Antibody Fv design against a bacterial PadR-family regulator

The target is a bacterial transcription regulator PadR N-terminal domain-containing protein, with this sequence: MEFITRLEEMLLIAIWKLKEEAYGVSINKQVSKLSDKNYTIGSLYFSLDQLYRKGLIDKSHGEPTPERGGRRKIYYSLTPEGEKALEAVRSLHAKLWGGVPDSINWSE

The starting Fv, numbered sequentially along each chain, is: VH: EVQLVQSGPELKKPGASVKVSCKASGYTFTYNFINWVRQAPGQGLEWMGWISTSRGKLTYADDFKGRFVFSLDTSVSTAYLQISSLKAEDTAVYYCERYNPFYNWGQGTLVTVSS VL: DIQVTQSPSSLSASVGDRVTITCITSTDVGTLFNWYQQKPGKVPKLLISGANRLQPGVPSRFSGSGSGTDFTLTISSLQPEDVATYYCLQRYGYPFTFGQGTKVEIK

In silico complex, binder last:
């Protein structure tokens, strides 16, 4: 099983949280909020395309709207494989932090 | 309002075919997957498989590989289940269900196969 | 296939009783696990997704717990409208598999 990156994890979580409102701009806002970093839309689309190629997300085109100058939004959703990837990351985090106290004291 | 409206009940003879429709409204149909679930009379729920409404990728449970075919017509936001060479044991209610995150269900389509 | 063993197959309880339904999976399914309610003559309805996430409009007397292989649905105080068959579903591995169902009745 190939591990997903930290950015890929945040993208999958953002898509899950946003549900039907998961599109490029909204995902970018969610990931930037979670990470306290500014990502360009272009860099996020590259990572989203990689997730799509891996089969972890699907995408669909929404209807054109006047608010977007008639351009179609690309909406993203988790596949069952994407949900399994998130469960695998959650399991790994539990193993990595298992036995580590809430306040880390390396002198002990 | 999200709705999945299925076609009406069917009465068929063994060996015939049936095509159940599941028309979606109230959301972007190409967003996500449609599950198909069977419930034989007096029995529990059985997952038949799913179809991605965005890319058409299918997965069938093993018991449903062969005579059962999922398909889509995205121009009318409709998913289809076709069952060929009907047998008496195919008598059941067939449900379509929108996959994650909302899991909306169609009202079910009773297919009765009898001589 | 991932086997899902649901127990009990039926139960009868009084209004106000605490009701517990258990599902055990043959392999670790993480939290990719749902609970459904099917009232007599009605379509199934999702109660709980992700093992413990209560769906909008579902009364707070319903709760879900567990992860991995052991899962529990609890009705803290059974009401007359809770007469139904309850199903669990693992959605980790293909084919997705339902438990056999638990028929809940009022004494």
């Amino acid at each position: 099983m190939e591990f997903i990156t930290r950015l890929e994890e945040m993208l999958l979580i953002a898509i899950w949280k946003l549900k039907e409102e998961a599109y490029g701009v909204s995902i970018n806002k969610q990931v930037s909020k979670l990470s306290d970093k500014n990502y360009t839309i272009g860099s996020l689309y590259f990572s989203l395309d990689q997730l799509y190629r891996k089969g972890l997300i699907d995408k669909s085109h929404g209807e054109p709207t006047p608010e977007r100058g008639g351009r179609r939004k690309i909406y993203y959703s988790l596949t069952p494989e994407g949900e399994k990837a998130l469960e695998a990351v959650r399991s790994l985090h539990a193993k990595l932090w298992g036995g580590v106290p809430d306040s880390i004291n390396w002198s002990e | 309002e999200v709705q999945l409206v299925q076609s009406g009940p069917e009465l068929k003879k063994p060996g015939a075919s049936v095509k159940v429709s599941c028309k979606a409204s109230g959301y972007t149909f190409t967003y996500n997957f449609i599950n198909w679930v069977r419930q034989a009379p007096g029995q529990g729920l059985e997952w038949m498989g799913w179809i991605s409404t965005s890319r058409g990728k299918l997965t069938y449970a093993d018991d449903f590989k062969g005579r059962f075919v999922f398909s889509l017509d995205t121009s009318v936001s409709t998913a289809y289940l076709q069952i060929s060479s009907l047998k008496a044991e195919d008598t059941a209610v067939y449900y379509c269900e929108r996959y994650n995150p909302f899991y909306n269900w169609g009202q079910g389509t009773l297919v009765t196969v009898s001589s | 296939d991932i086997q899902v063993t649901q127990s009990p197959s039926s139960l009868s309880a009084s209004v106000g009783d605490r009701v517990t339904i258990t599902c055990i999976t043959s392999t670790d399914v993480g939290t990719l696990f749902n609970w459904y309610q099917q009232k007599p003559g009605k379509v199934p309805k999702l109660l709980i997704s992700g093992a413990n996430r209560l769906q909008p409009g579902v009364p707070s007397r319903f709760s879900g717990s567990g992860s991995g292989t052991d899962f529990t649905l609890t009705i803290s105080s059974l009401q007359p409208e809770d007469v139904a068959t309850y199903y669990c579903l693992q959605r980790y591995g293909y084919p997705f598999t339902f438990g056999q169902g638990t028929k809940v009745e009022i004494k």

All structures and binding effects here are model predictions, so experiments might show something different.

Round 1 puts glutamine in place of heavy-chain Tyr99 and tyrosine in place of light-chain Arg91. Tyr99 rests on target Pro80 and hydrogen-bonds to target Glu83, with which Arg91 forms a salt bridge. The predicted change in binding is a decrease, so the starting design remains the template. The variant has no reliable pose, but losing a ring and a positive charge around Glu83 is a plausible cause.

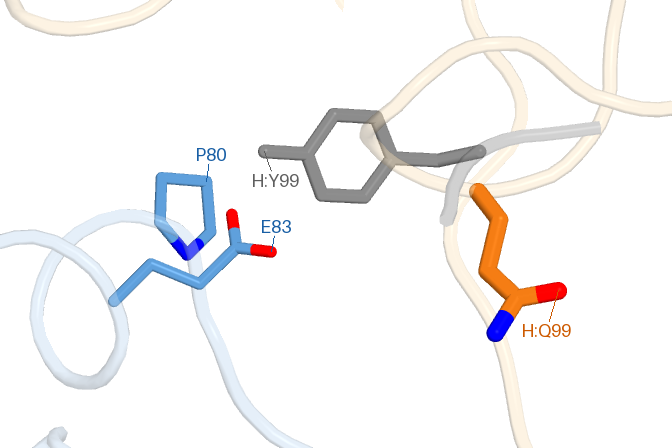
Glutamine in place of heavy-chain Tyr99, overlaid on the earlier pose by target Pro80 and Glu83, with the old side chain gray, the new one orange and target residues blue. Only one of the repeated predictions is pictured each time, with dashes for its possible hydrogen bonds; the discussion ignores those that don't recur across predictions.

Round 2 tries aspartate in place of heavy-chain Phe33 and arginine in place of light-chain Leu32. Phe33 covers target Asp58, Thr79 and Pro80, while Leu32 lies along target Glu83, Lys84 and Glu87. This variant is predicted to be a far worse binder than the template and is dropped. Its placement is again uncertain. Burying charges at these nonpolar positions may be costly, especially with an aspartate near Asp58.

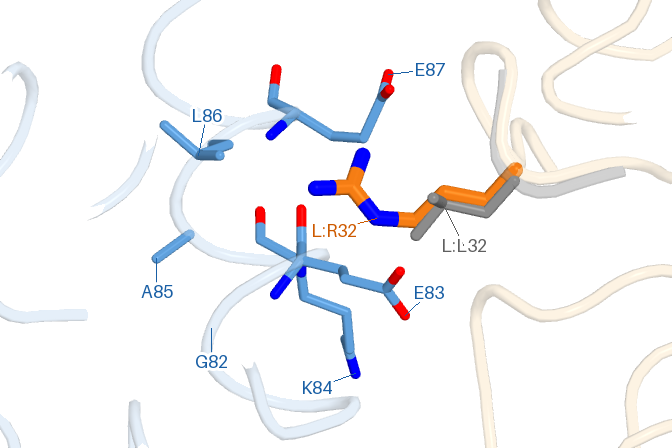
Arginine in place of light-chain Leu32, overlaid on the earlier pose near target Glu83, Lys84 and Glu87.

Round 3 places leucine at both heavy-chain Tyr31 and light-chain Arg53. Tyr31 contacts target Lys19, Glu20 and Ser77, hydrogen-bonding to the Lys19 backbone, and Arg53 leans on target Trp16. Per the model, binding moves upward, and this becomes the template. Leu31 settles on the target's strands, against Asp58 to Ser60 and Tyr75 to Ser77, and its backbone hydrogen-bonds to Ser77. Leu53 still meets Trp16. Either the snug fit on the strands or a nonpolar partner for the tryptophan could explain the gain.

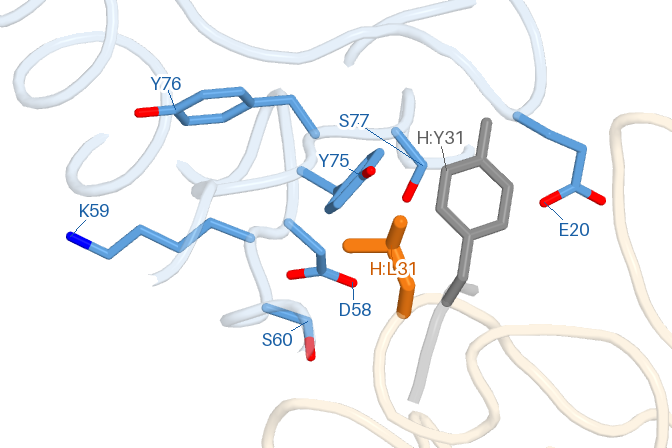
Leucine in place of heavy-chain Tyr31, with target Glu20, Asp58 to Ser60 and Tyr75 to Ser77.

Round 4 has glycine in place of heavy-chain Ser54, which touches target Asp58, and glutamine in place of light-chain Tyr94, which hydrogen-bonds to target Glu81. Carrying these, the Fv is expected to attach about as firmly, and the template stays. Gly54 makes no lasting contact and Gln94 only grazes Glu81, suggesting that neither original interaction contributes much.

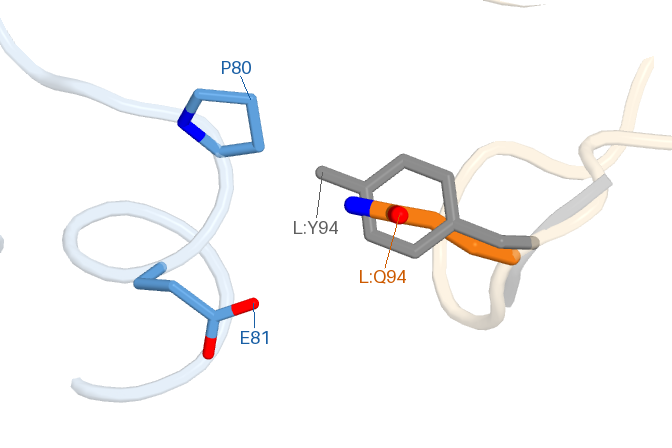
Glutamine in place of light-chain Tyr94, beside target Pro80 and Glu81.

Round 5 puts serine in place of light-chain Tyr92 and proline in place of light-chain Tyr94. Tyr92 holds target Lys84 through packing and its own backbone hydrogen bond, and Tyr94 bonds to target Glu81. Predicted binding is on par with the template, which is retained. Ser92 keeps the backbone bond, while Pro94 loses touch with the target. Both rings appear dispensable.

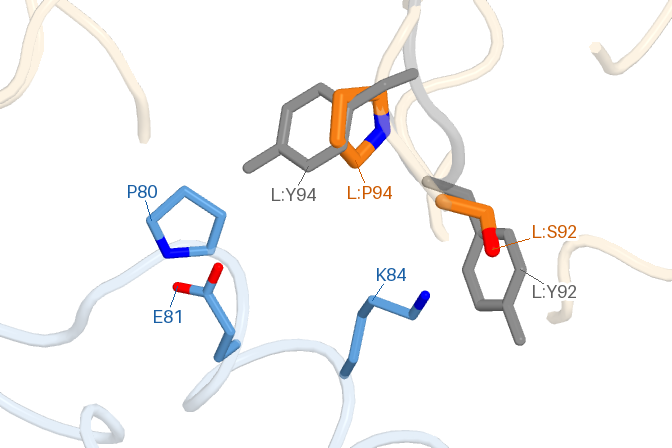
Serine and proline in place of light-chain Tyr92 and Tyr94, near target Pro80, Glu81 and Lys84.

Round 6 tests isoleucine in place of heavy-chain Pro101, which sits against target Lys19, and arginine in place of light-chain Thr31, which hydrogen-bonds to target Glu87 and Arg90. The computed change in binding is essentially none, and neither is kept. Ile101 takes over the Lys19 contact. Arg31 retains the backbone bond to Glu87 and lies against both target residues, but its charge is close to Arg90, which may offset any attraction to the glutamate.

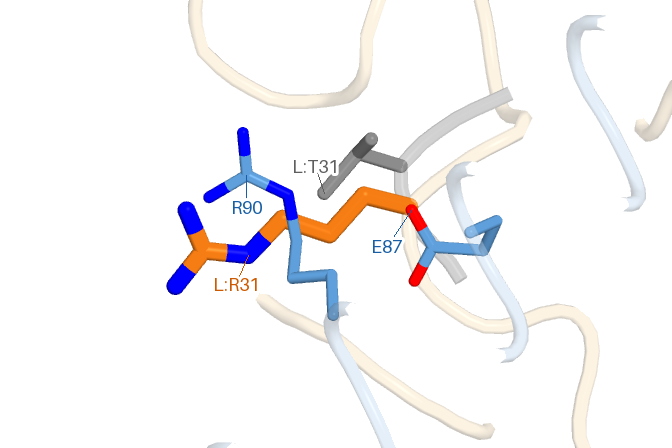
Arginine in place of light-chain Thr31, with target Glu87 and Arg90.

Round 7 brings tyrosine in place of heavy-chain Ser52, which just brushes target Asp58, and arginine in place of heavy-chain Asn100, which hydrogen-bonds to target Glu83. The variant is modelled as a worse binder than the template and is set aside. Tyr52 presses on target Asp58 and Thr79, and Arg100 reaches target Leu78, bonding to its backbone. Meanwhile heavy-chain Leu31 loses target Lys59 and Ser77, so the added bulk may unseat the neighboring loop.

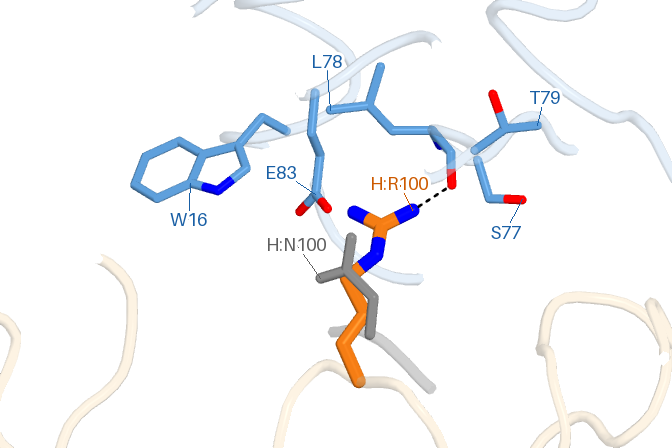
Arginine in place of heavy-chain Asn100, among target Trp16, Ser77 to Thr79 and Glu83.

Round 8 combines threonine in place of heavy-chain Arg55 with serine in place of light-chain Tyr92, the partner of target Lys84. Arg55 forms a salt bridge with target Asp58, stacks against target Tyr52 and hydrogen-bonds to the target backbone at Tyr52 and Ile57. Modelled binding moves downward, leaving the template unchanged. Thr55 scarcely reaches Tyr52 or Asp58, while Ser92 keeps its backbone bond. Since Ser92 was tolerated in round 5, losing the arginine is the likelier cause.

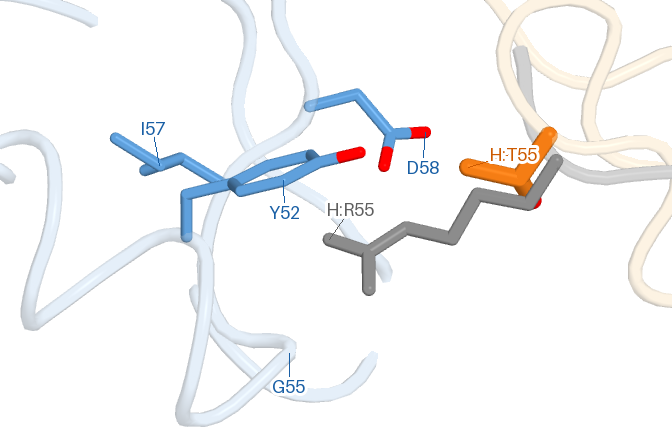
Threonine in place of heavy-chain Arg55, with target Tyr52, Gly55, Ile57 and Asp58.

Round 9 uses leucine in place of heavy-chain Arg55, removing the same network around target Asp58, and arginine in place of heavy-chain Tyr99, which meets target Pro80 and Glu83. With these, the Fv is predicted to attach far less firmly, and both are discarded. Leu55 retains only packing on target Tyr52. Arg99 still touches Pro80 and forms a salt bridge with Glu83, but heavy-chain Thr30 and Leu31 lose target Ser60. The new ion pair apparently cannot compensate for what is lost.

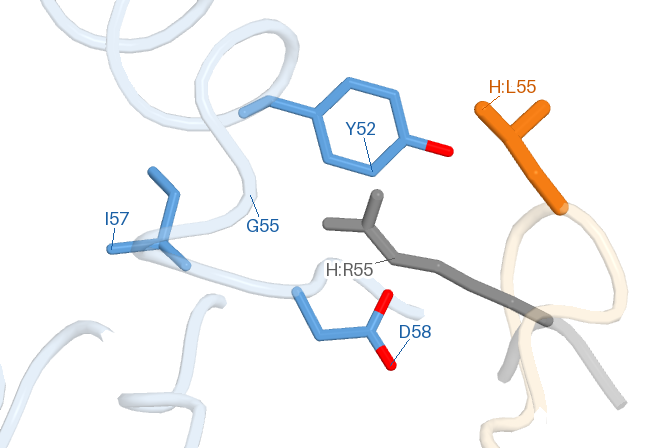
Leucine in place of heavy-chain Arg55, with target Tyr52, Gly55, Ile57 and Asp58.

Round 10 puts tyrosine in place of heavy-chain Trp50, which has no consistent target contact in the template, and glycine in place of heavy-chain Asn100, which bonds to target Glu83. Predicted binding is better than that of the template, and both are carried forward. Tyr50 rests on target Pro80, while Gly100 makes no stable contact. The smaller ring may fit better, or glycine may relax its loop; the contacts do not settle which.

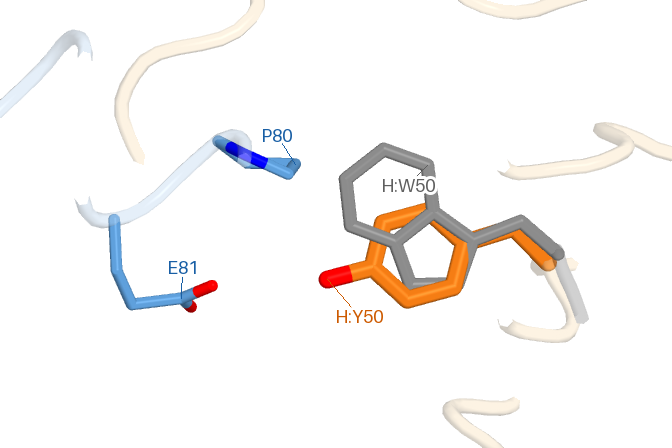
Tyrosine in place of heavy-chain Trp50, near target Pro80 and Glu81.

Round 11 tries tyrosine in place of light-chain Leu32, which lies on target Glu83, Lys84 and Glu87, and valine in place of light-chain Leu53, which meets target Trp16. The predicted change is a large decrease in binding, so the template stands. Tyr32 keeps the helix contacts and adds a bond to the Glu83 backbone, but light-chain Thr31 loses its bonds to Glu87 and heavy-chain Tyr50 leaves target Pro80. Val53 falls away from Trp16. The ring may be too bulky, the valine too short, or both.

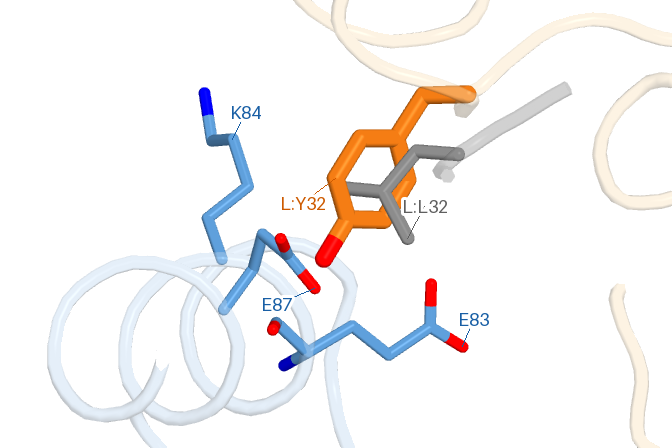
Tyrosine in place of light-chain Leu32, against target Glu83, Lys84 and Glu87.

Round 12 has tyrosine in place of heavy-chain Leu31, which sits on the target's strands, and threonine in place of heavy-chain Arg55, the partner of target Tyr52, Ile57 and Asp58. This is computed to be a worse binder than the template and is not adopted. Tyr31 bonds to the target backbone at Lys19 and Tyr76 but gives up Lys59 and Ser60. Thr55 again makes only glancing contact and could account for the decline alone, so the tyrosine's share is unclear.

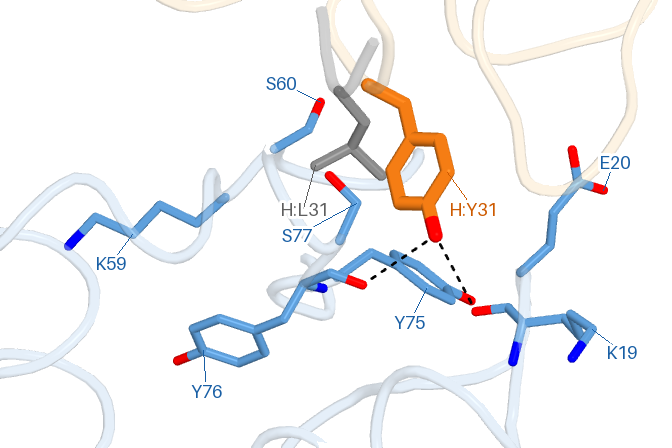
Tyrosine in place of heavy-chain Leu31, with target Lys19, Glu20, Lys59, Ser60 and Tyr75 to Ser77.

Round 13 places tryptophan at heavy-chain Pro101, next to target Lys19, and histidine at light-chain Thr31, which bonds to target Glu87 and Arg90. Per the model, binding moves neither up nor down to any real degree, and the template stays. Trp101 spreads over target Ile15, Trp16, Lys19, Glu20 and Ser77, while His31 keeps Glu87 but not Arg90. Heavy-chain Arg98 loses its salt bridge to Glu20 and heavy-chain Leu31 its bond to Ser77, so gains and losses may cancel.

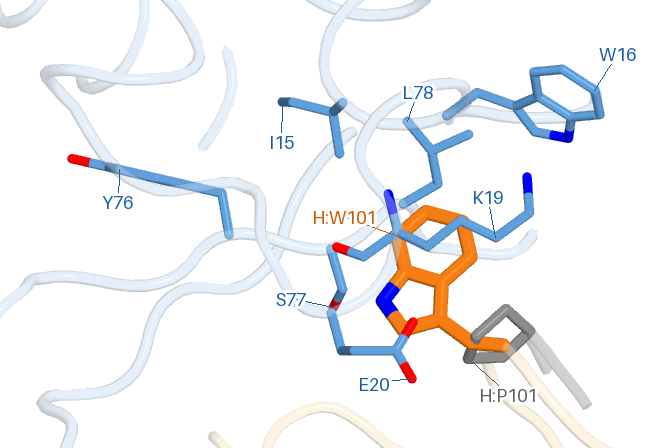
Tryptophan in place of heavy-chain Pro101, among target Ile15, Trp16, Lys19, Glu20 and Ser77.

Round 14 tests asparagine in place of heavy-chain Arg98, which pairs with target Glu20, and glutamate in place of light-chain Tyr92, which holds target Lys84. Carrying these, the Fv is expected to attach much less firmly, and neither is retained. Asn98 has no dependable contact. Glu92 gains a salt bridge to Lys84 but loses the backbone bond that serine preserved. The Glu20 bridge also vanished in round 13 without net harm, so the cause may include adding negative charge near an acidic helix.

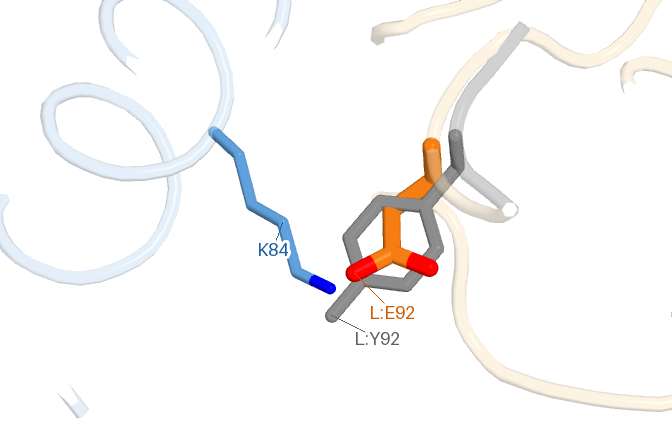
Glutamate in place of light-chain Tyr92, beside target Lys84.

Round 15 puts leucine in place of heavy-chain Phe33, which covers target Thr79 and Pro80, and asparagine in place of heavy-chain Ser52, which hardly reaches target Asp58. Predicted binding is better than that of the template, and both are adopted. Leu33 stays on Pro80 and Asn52 hydrogen-bonds to Asp58, although heavy-chain Tyr50 loses Pro80. The pair probably preserves nonpolar cover while supplying a donor long enough to reach the aspartate.

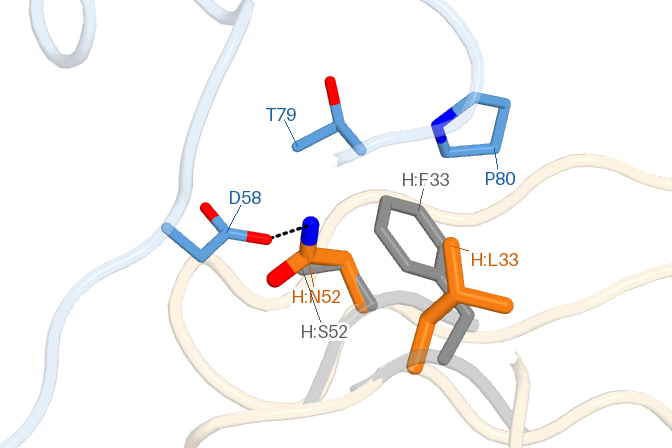
Leucine and asparagine in place of heavy-chain Phe33 and Ser52, with target Asp58, Thr79 and Pro80.

This is the best design overall, with a confidently modelled interface and far better predicted binding than the start. It carries heavy-chain Leu31, Leu33, Tyr50, Asn52 and Gly100 and light-chain Leu53: VH: EVQLVQSGPELKKPGASVKVSCKASGYTFTLNLINWVRQAPGQGLEWMGYINTSRGKLTYADDFKGRFVFSLDTSVSTAYLQISSLKAEDTAVYYCERYGPFYNWGQGTLVTVSS VL: DIQVTQSPSSLSASVGDRVTITCITSTDVGTLFNWYQQKPGKVPKLLISGANLLQPGVPSRFSGSGSGTDFTLTISSLQPEDVATYYCLQRYGYPFTFGQGTKVEIK

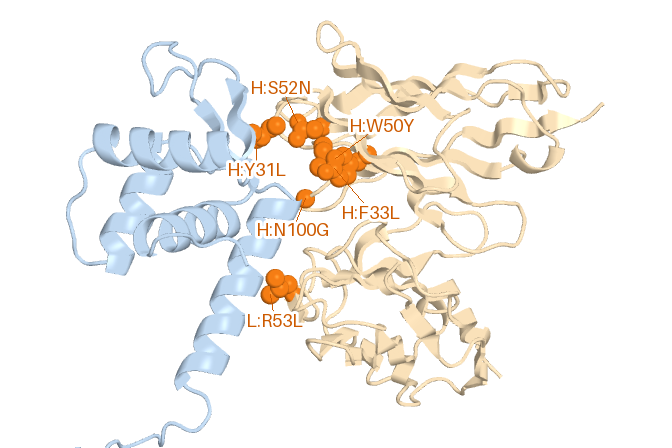
The final complex, with the target pale blue, the binder pale orange and side chains that differ from the start as orange spheres.

The predictions favor a binder that meets the target's acidic residues with positive charges and hydrogen-bond donors: heavy-chain Arg55 and Asn52 at Asp58, heavy-chain Tyr99 and light-chain Arg91 at Glu83, and heavy-chain Arg98 at Glu20. Arg55 has the most support, since every variant lacking it is predicted to bind worse. Around these, medium-sized nonpolar side chains are favored: heavy-chain Leu31 on the target's strands, heavy-chain Leu33 on Pro80, light-chain Leu32 along the Glu83 to Glu87 helix and light-chain Leu53 on Trp16. Heavy-chain 54 and 101 and light-chain 31 and 94 appear tolerant.

Substitutions were always paired, so individual preferences remain inferences. The predictions argue against charge at heavy-chain 33 or light-chain 32, extra bulk at heavy-chain 52 and 100 or light-chain 32, an acid at light-chain 92, and new contacts that come at the expense of established ones.